# Fitting an antibody Fv to a LuxR family regulator

This site on a LuxR family transcriptional regulator from Actinomycetes mixes charged side chains, many of them basic, with small nonpolar patches across strands and loops. A binder has to cover the nonpolar surface while compensating any charges it strips of water.

Target: MLSHSLVSLADELLADARAAHTGRSAKTLHGGRDHALRQTLLAFAAGKRTGKHESPGEATLQVLRGKVVLSTDDGVWEGTEGEYLVLPAQQHDLEAVEDAVVLLTTAVTTHSEA

Starting Fv: VH: QVQLQESGPGLVKPSETLSLTCTVSGFSLIYSGIHWVRQAPGKGLEWLGVIEWDGIEFYNTPFTSRLTISVDTSKNQFSLKLSSVTAADTAVYYCARSYKSGIDHWGQGTLVTVSS VL: EIVLTQSPDFQSVTPKEKVTITCRASQSVENYLHWYQQKPDQSPKLLIKHASNLQSGIPSRFSGSGSGTDFTLTINSLEAEDAATYYCQQDYDDPDTFGQGTKLEIK

Predicted starting complex, target first:
Amino acid sequence: MLSHSLVSLADELLADARAAHTGRSAKTLHGGRDHALRQTLLAFAAGKRTGKHESPGEATLQVLRGKVVLSTDDGVWEGTEGEYLVLPAQQHDLEAVEDAVVLLTTAVTTHSEA
Amino acid sequence: QVQLQESGPGLVKPSETLSLTCTVSGFSLIYSGIHWVRQAPGKGLEWLGVIEWDGIEFYNTPFTSRLTISVDTSKNQFSLKLSSVTAADTAVYYCARSYKSGIDHWGQGTLVTVSS
Amino acid sequence: EIVLTQSPDFQSVTPKEKVTITCRASQSVENYLHWYQQKPDQSPKLLIKHASNLQSGIPSRFSGSGSGTDFTLTINSLEAEDAATYYCQQDYDDPDTFGQGTKLEIK
Repeated sequence: MLSHSLVSLADELLADARAAHTGRSAKTLHGGRDHALRQTLLAFAAGKRTGKHESPGEATLQVLRGKVVLSTDDGVWEGTEGEYLVLPAQQHDLEAVEDAVVLLTTAVTTHSEA
Repeated sequence: QVQLQESGPGLVKPSETLSLTCTVSGFSLIYSGIHWVRQAPGKGLEWLGVIEWDGIEFYNTPFTSRLTISVDTSKNQFSLKLSSVTAADTAVYYCARSYKSGIDHWGQGTLVTVSS
Repeated sequence: EIVLTQSPDFQSVTPKEKVTITCRASQSVENYLHWYQQKPDQSPKLLIKHASNLQSGIPSRFSGSGSGTDFTLTINSLEAEDAATYYCQQDYDDPDTFGQGTKLEIK
């Protein structure tokens, strides 16, 4: 049984993000490299962004702290603490409007006997 | 077949930024992570960071203040930038792939010397 | 960060001997412990994945065992070509870490 305090990790990750060259920090909560489901906690210093990405499978985003903006060619979504988004299949860019922490969940379909 | 090839300048001046590119082919990025690992002459392997298949970067703690790893998926190119280099950053730099854990394919490595 | 400590740092060995290299983790990595071989002037090569899974193309004289914090790489009947440096690596928790390496030389 593996558990984390998301509140405590969020504090730690935000401090790390503010010190990092990229302005970001991350912690894998579940789904090391050999799982189909991956859950990662991401912290962003205000003004920092991921750059354009496409999800390799199905993905969701949950805002745990602060405010973020997700943008695509077709539109913009703004999210604050407690809000949730099913990520679009198209390219998207996620930016922290203020210091923020999000939970990213990504799943891929595996059909092989692995 | 899985291929990874490092490229970039072999000589970098102190205080400047070391920039390397890894061009990859022959595999799906699903379950794959692209790692950067270096080895100073006569020393052991030092893990620098990874960009995972979900696009998230992870960095070794001593490098969080100087290191950026990025990807251009349209070109299958992964980049490493290490700022404010010193002679201690002289090493062979590898890019390498993990697939469902473990680093199973490695580039040939490129020597970067930090010298005036 | 999880520190991996290998033993010994160096060993001079005779062909046909059984060789044992250990790797101790500062905390449990379950079975997320991998072994690599690096010959002079070459890139590392994955030998064993998840503590005990021998990779395709690796001779059967190599084997791995252990879980949690204590791991062993065994070479059953060393051959001259096995002279190399061996590393353990964990990817259980961020950041990934390598052991300091164990260099094997032929007597």

All structures and outcomes here are computed rather than measured, so real binding may differ. H: and L: mark the binder's heavy and light chains, and target residues have no prefix. Numbering runs sequentially along each chain and follows no antibody scheme.

## CDR-H2 and the CDR1 loops

The first variant combines H:S28K and H:G55Y. H:Ser28 in CDR-H1 has no lasting target contact, while the backbone of H:Gly55 in CDR-H2 hydrogen-bonds to His53. Predicted affinity increases, and this becomes the working design. H:Tyr55 rests against His53, H:Ile56 gains contact with Thr40, and H:Lys28 stays free. Added aromatic packing is a plausible cause, though neither change is tested alone.

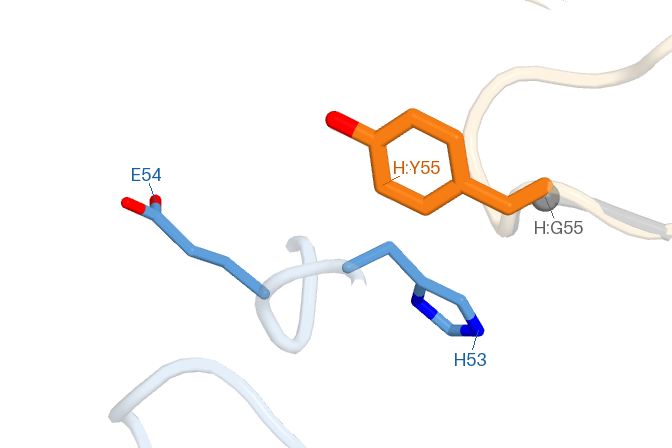
H:G55Y beside target His53 and Glu54, with the old residue in gray, the new one in orange and the target in blue. Dashes in these pictures mark polar contacts in a single prediction; the description keeps to bonds found in a majority of the models.

L:N31S changes a CDR-L1 asparagine that has no regular partner on the target. Predicted affinity is essentially unchanged, so the asparagine stays. Serine finds no partner either, which probably explains the indifference, although H:Ile30 picks up a contact with Ser112.

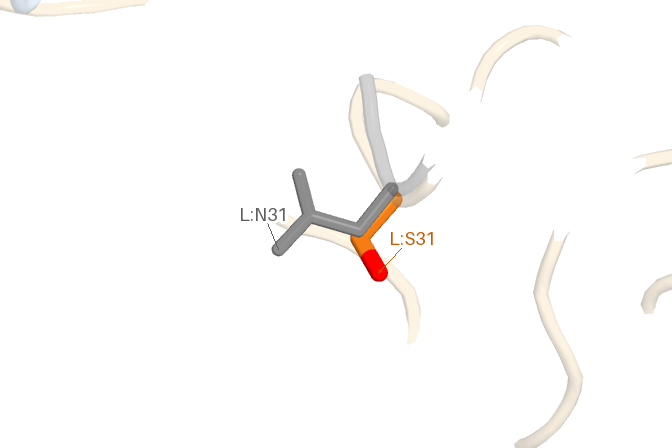
L:N31S, with no target residue near enough to draw.

H:Y55E and H:F58D put acids into CDR-H2, where the tyrosine touches His53 and the phenylalanine lies across Ala26, Lys27 and Arg38. The pair is predicted to diminish binding sharply and is dropped. No reliable bound arrangement emerges. Even near basic residues, carboxylates may be poor substitutes for the broad surfaces of rings.

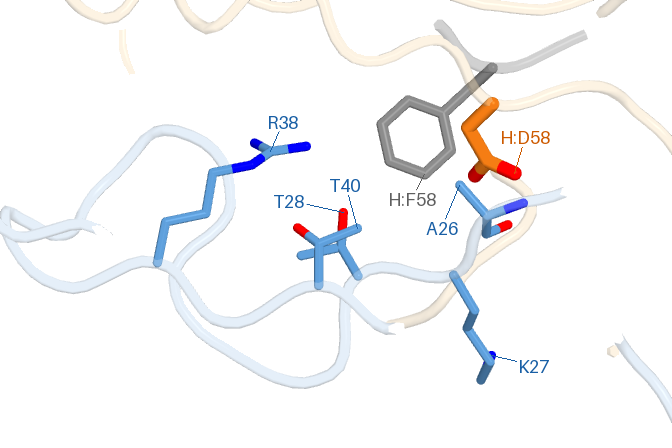
H:F58D with target Ala26, Lys27, Thr28, Arg38 and Thr40.

In CDR-H1, H:I30R and H:Y31W replace residues that both lean on Val108. Predicted affinity holds level, and neither change is kept. Both new side chains still reach Val108, the tryptophan spreads over the loop from Arg33 to Ala36, and H:Glu52 gains a salt bridge to Arg38. A wider footprint need not mean stronger predicted binding.

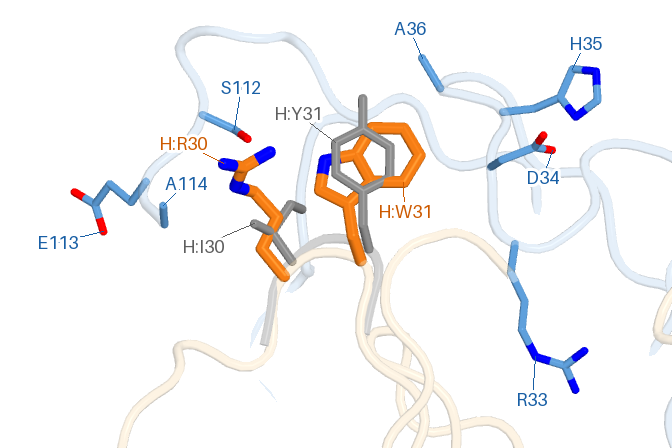
H:Y31W and H:I30R with target Arg33 to Ala36 and Ser112 to Ala114.

## CDR-H2 and CDR-L3 around Lys27

H:Y55H, H:F58W and L:D91A come together. H:Tyr55 contacts His53, H:Phe58 covers Ala26, Lys27 and Arg38, and L:Asp91 in CDR-L3 sits against Arg33. Predicted affinity decreases greatly, and the working design stands.

The binder shifts on the target. H:His55 now meets Arg24, Thr50 and Gly51, H:Trp58 touches Ala26, Lys27 and Thr40, and L:Ala91 forms a backbone hydrogen bond with Arg33. CDR-H1 moves onto Pro56, while H:Ile30 and H:Trp53 lose Val108. The bulkier indole may force this movement, but any of the changes could contribute.

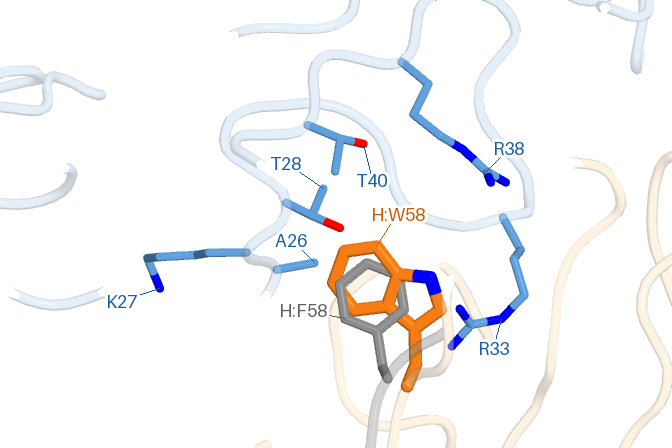
H:F58W with target Ala26, Lys27, Thr28, Arg33, Arg38 and Thr40.

H:S101A changes a CDR-H3 serine that grazes Arg33, and L:D94L replaces a CDR-L3 aspartate hydrogen-bonded to the backbone and side chain of Thr28. Together they are predicted to diminish binding and are set aside. The alanine has no stable contact, and the leucine only brushes Arg33. H:Phe58 loses Lys27 and Arg38, and L:Asp93 loses its salt bridge to Lys27, though H:Glu52 gains one to Arg38. Leucine's inability to supply the Thr28 hydrogen bonds is the likeliest cost.

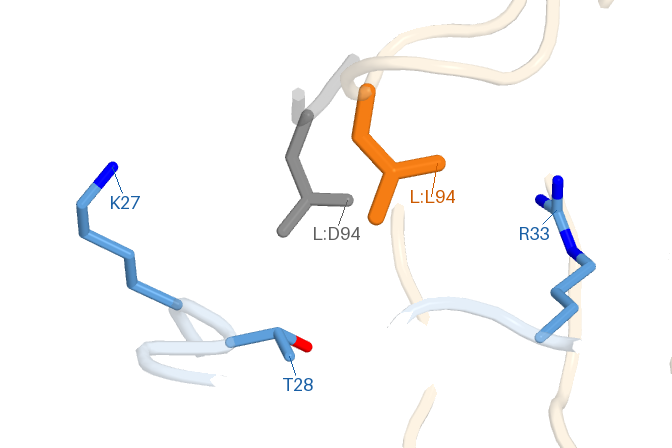
L:D94L with target Lys27, Thr28 and Arg33.

H:K28H, H:Y55S and H:F58Y alter, respectively, an unengaged CDR-H1 lysine, the ring on His53 and the ring on Ala26, Lys27 and Arg38. A large decrease in predicted affinity follows, and none is retained. The complex is too uncertain to read contacts from. Serine may give up useful packing, or the added hydroxyl at H:58 may fit poorly.

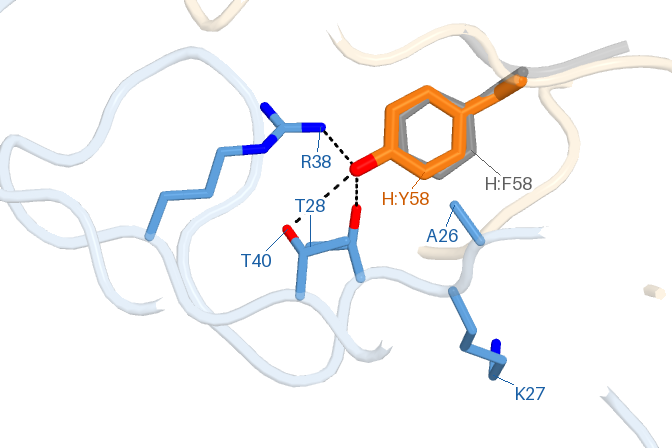
H:F58Y with target Ala26, Lys27, Thr28, Arg38 and Thr40.

H:F58W with L:D94N changes that same phenylalanine and the aspartate that holds Thr28. This variant is predicted to diminish binding severely and is discarded. With no dependable placement of the binder, the cause is uncertain, but both changes face one strand, which may be particular about ring shape and hydrogen bonding.

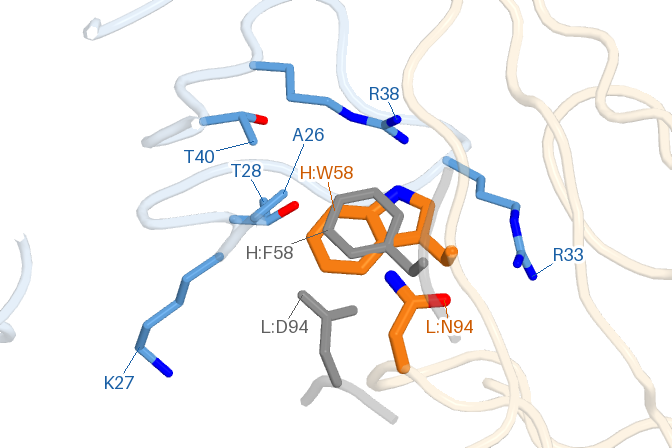
H:F58W and L:D94N with target Ala26 to Thr28, Arg33, Arg38 and Thr40.

## The charges at Arg33, Asp34 and Arg38

H:S98E, L:Y32R and L:D96Q rearrange charge around a target loop. H:Ser98 in CDR-H3 skims Arg33, L:Tyr32 in CDR-L1 lies against Asp34 and hydrogen-bonds to it, and L:Asp96 in CDR-L3 forms a salt bridge with Arg33. Predicted affinity decreases, so the old residues remain.

H:Glu98 pairs with Arg33, L:Arg32 with Asp34 and H:Glu52 with Arg38, but L:Gln96 disengages and H:Phe58 loses Arg38. The new salt bridges perhaps fail to repay the cost of desolvating their charges and giving up the original contacts.

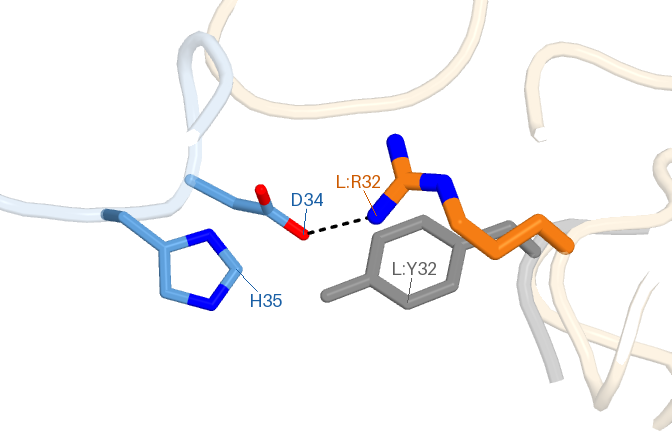
L:Y32R with target Asp34 and His35.

The next variant carries H:E52G and H:K100E. The CDR-H2 glutamate pairs with Arg33 and touches Arg38, while the CDR-H3 lysine lies along Asp34, their backbones hydrogen-bonded. Predicted affinity decreases steeply, and both changes are dropped. No trustworthy complex is obtained. Removing a partner of Arg33 and placing an acid beside Asp34 could each be costly.

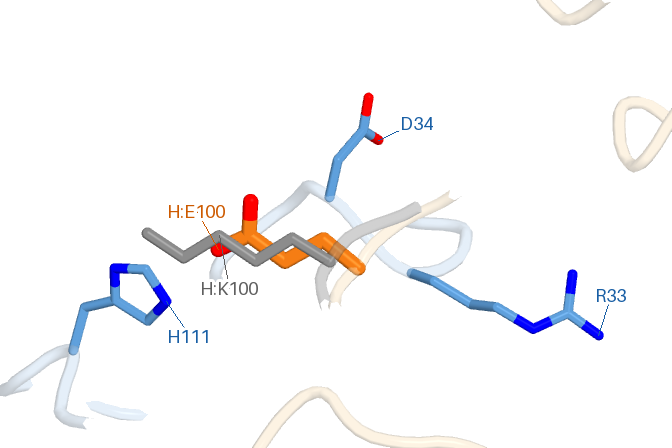
H:K100E with target Arg33, Asp34 and His111.

H:E52D alone shortens the acid that meets Arg33 and Arg38. Predicted binding stays about the same, and the working design keeps glutamate. The aspartate forms salt bridges with both arginines, suggesting that either length of acid can serve.

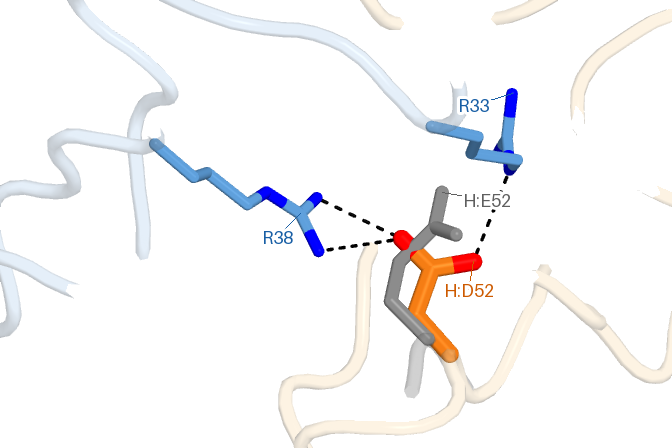
H:E52D with target Arg33 and Arg38.

H:E52D then appears with H:L29K and H:I30L in CDR-H1. H:Leu29 makes no sustained target contact, H:Ile30 touches Val108, and H:Glu52 meets the same arginines. The combination is predicted to boost binding, and all three changes enter the working design.

H:Asp52 again bridges both arginines, H:Leu30 keeps Val108, and H:Lys29 has no partner. Nearby, H:Lys28 reaches Ala114 and H:Tyr31 reaches Asp34, while H:Phe58 loses Arg38. Since H:E52D was neutral alone, an adjustment of CDR-H1 may be responsible, possibly in concert with the shorter acid.

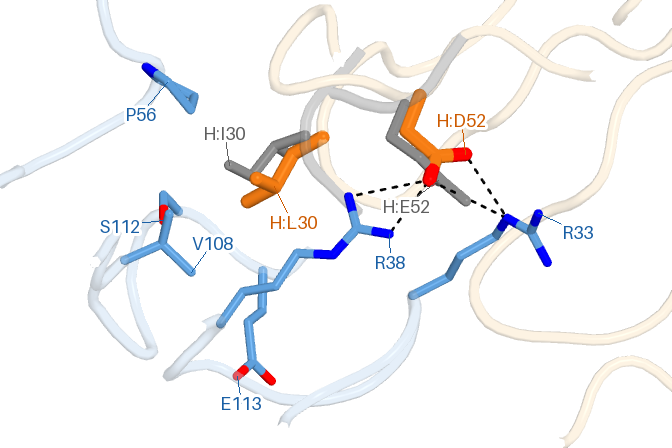
H:E52D and H:I30L with target Arg33, Arg38, Pro56, Val108, Ser112 and Glu113.

## The target's tail and the interface rim

H:K28Y, H:Y31Q and H:E57H span CDR-H1 and CDR-H2. H:Lys28 hydrogen-bonds to the Glu113 backbone and touches Ala114, H:Tyr31 contacts Asp34 and Val108, and H:Glu57 forms a salt bridge with Arg24. The set is predicted to diminish binding greatly and is not adopted. The binder's position becomes uncertain, so the effects of replacing the lysine, the ring and the acid cannot be separated.

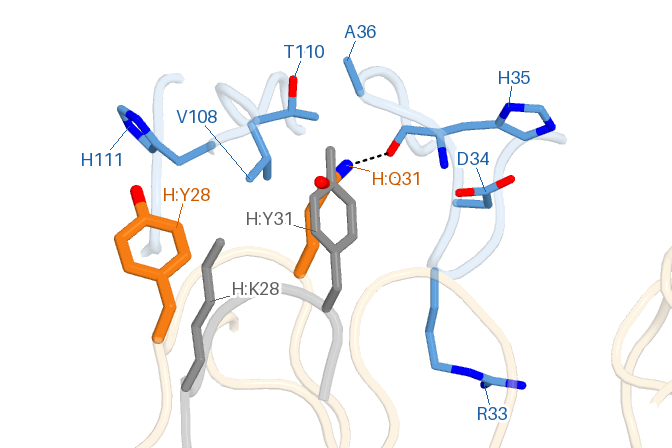
H:Y31Q and H:K28Y with target Arg33 to Ala36, Val108, Thr110 and His111.

L:P95K replaces a CDR-L3 proline with no persistent target contact. Predicted affinity increases, and the change is carried forward. The lysine has no steady partner either, but neighboring L:Asp94 settles against Thr28 and the H:Ser65 backbone hydrogen-bonds to His21. Meanwhile H:Tyr31 loses Val108, H:Asp52 loses its packing against Arg38, and the salt bridge from L:Asp93 to Lys27 disappears. Removing proline may let the loop relax, though the contacts give no clear explanation.

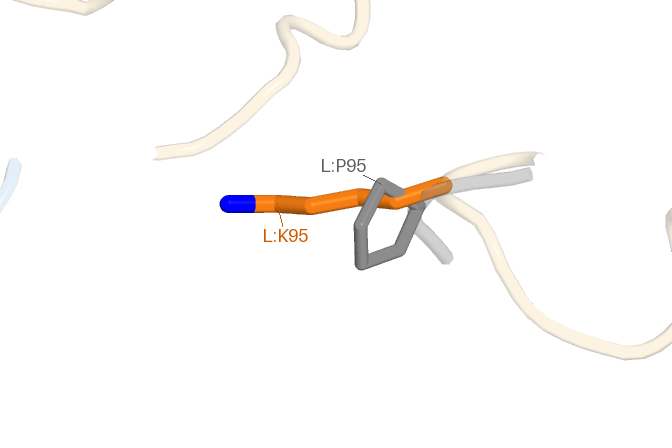
L:P95K, with no target residue within drawing distance.

H:L30D puts an acid in place of the CDR-H1 leucine on Val108. There is no appreciable change in predicted affinity, and leucine stays. Aspartate still touches Val108, H:Tyr31 gains Ala36 and Val108, and H:Ile56 gains Leu104. The position appears to tolerate quite different side chains.

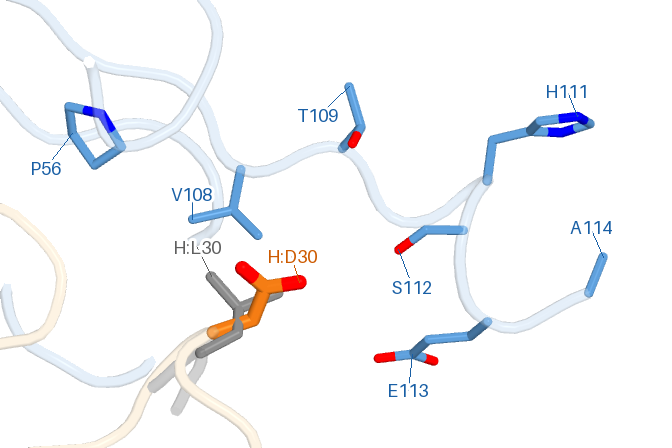
H:L30D with target Pro56, Val108, Thr109 and His111 to Ala114.

## The interface as a whole

The best design carries H:S28K, H:L29K, H:I30L, H:E52D, H:G55Y and L:P95K. Its predicted affinity is far above that of the starting Fv, and its interface is modelled with confidence.

Final Fv: VH: QVQLQESGPGLVKPSETLSLTCTVSGFKKLYSGIHWVRQAPGKGLEWLGVIDWDYIEFYNTPFTSRLTISVDTSKNQFSLKLSSVTAADTAVYYCARSYKSGIDHWGQGTLVTVSS VL: EIVLTQSPDFQSVTPKEKVTITCRASQSVENYLHWYQQKPDQSPKLLIKHASNLQSGIPSRFSGSGSGTDFTLTINSLEAEDAATYYCQQDYDDKDTFGQGTKLEIK

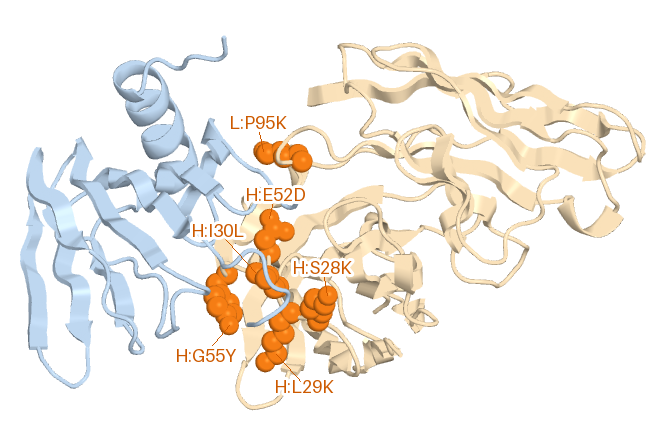
The whole final complex, with the target in pale blue, the binder in pale orange and side chains that differ from the start as orange spheres.

The predictions favor acids facing the target's arginines: Asp or Glu at H:52 for Arg33 and Arg38, H:Asp54 for Arg38, H:Glu57 for Arg24 and L:Asp96 for Arg33. They also favor L:Asp94 hydrogen-bonded to Thr28, with L:Tyr32 and H:Lys100 against Asp34.

CDR-H2 supplies much of the packing, with H:Tyr55 on His53 and H:Phe58 on Ala26. H:Trp53 covers Pro56 and Val108, and H:Ile56 covers Thr40 and Leu42, although these two, like H:Asp54, are never varied. H:30 is permissive, L:31 accepts serine, and L:95 prefers lysine to proline without a direct contact.

The predictions argue against replacing H:Phe58, even with another aromatic, against removing the acids at H:52, H:57, L:94 or L:96, and against placing an acid at H:100. Each of these warnings rests on combined changes, so the blame on any one residue is an inference. Extra salt bridges or a broader footprint do not by themselves ensure higher predicted affinity.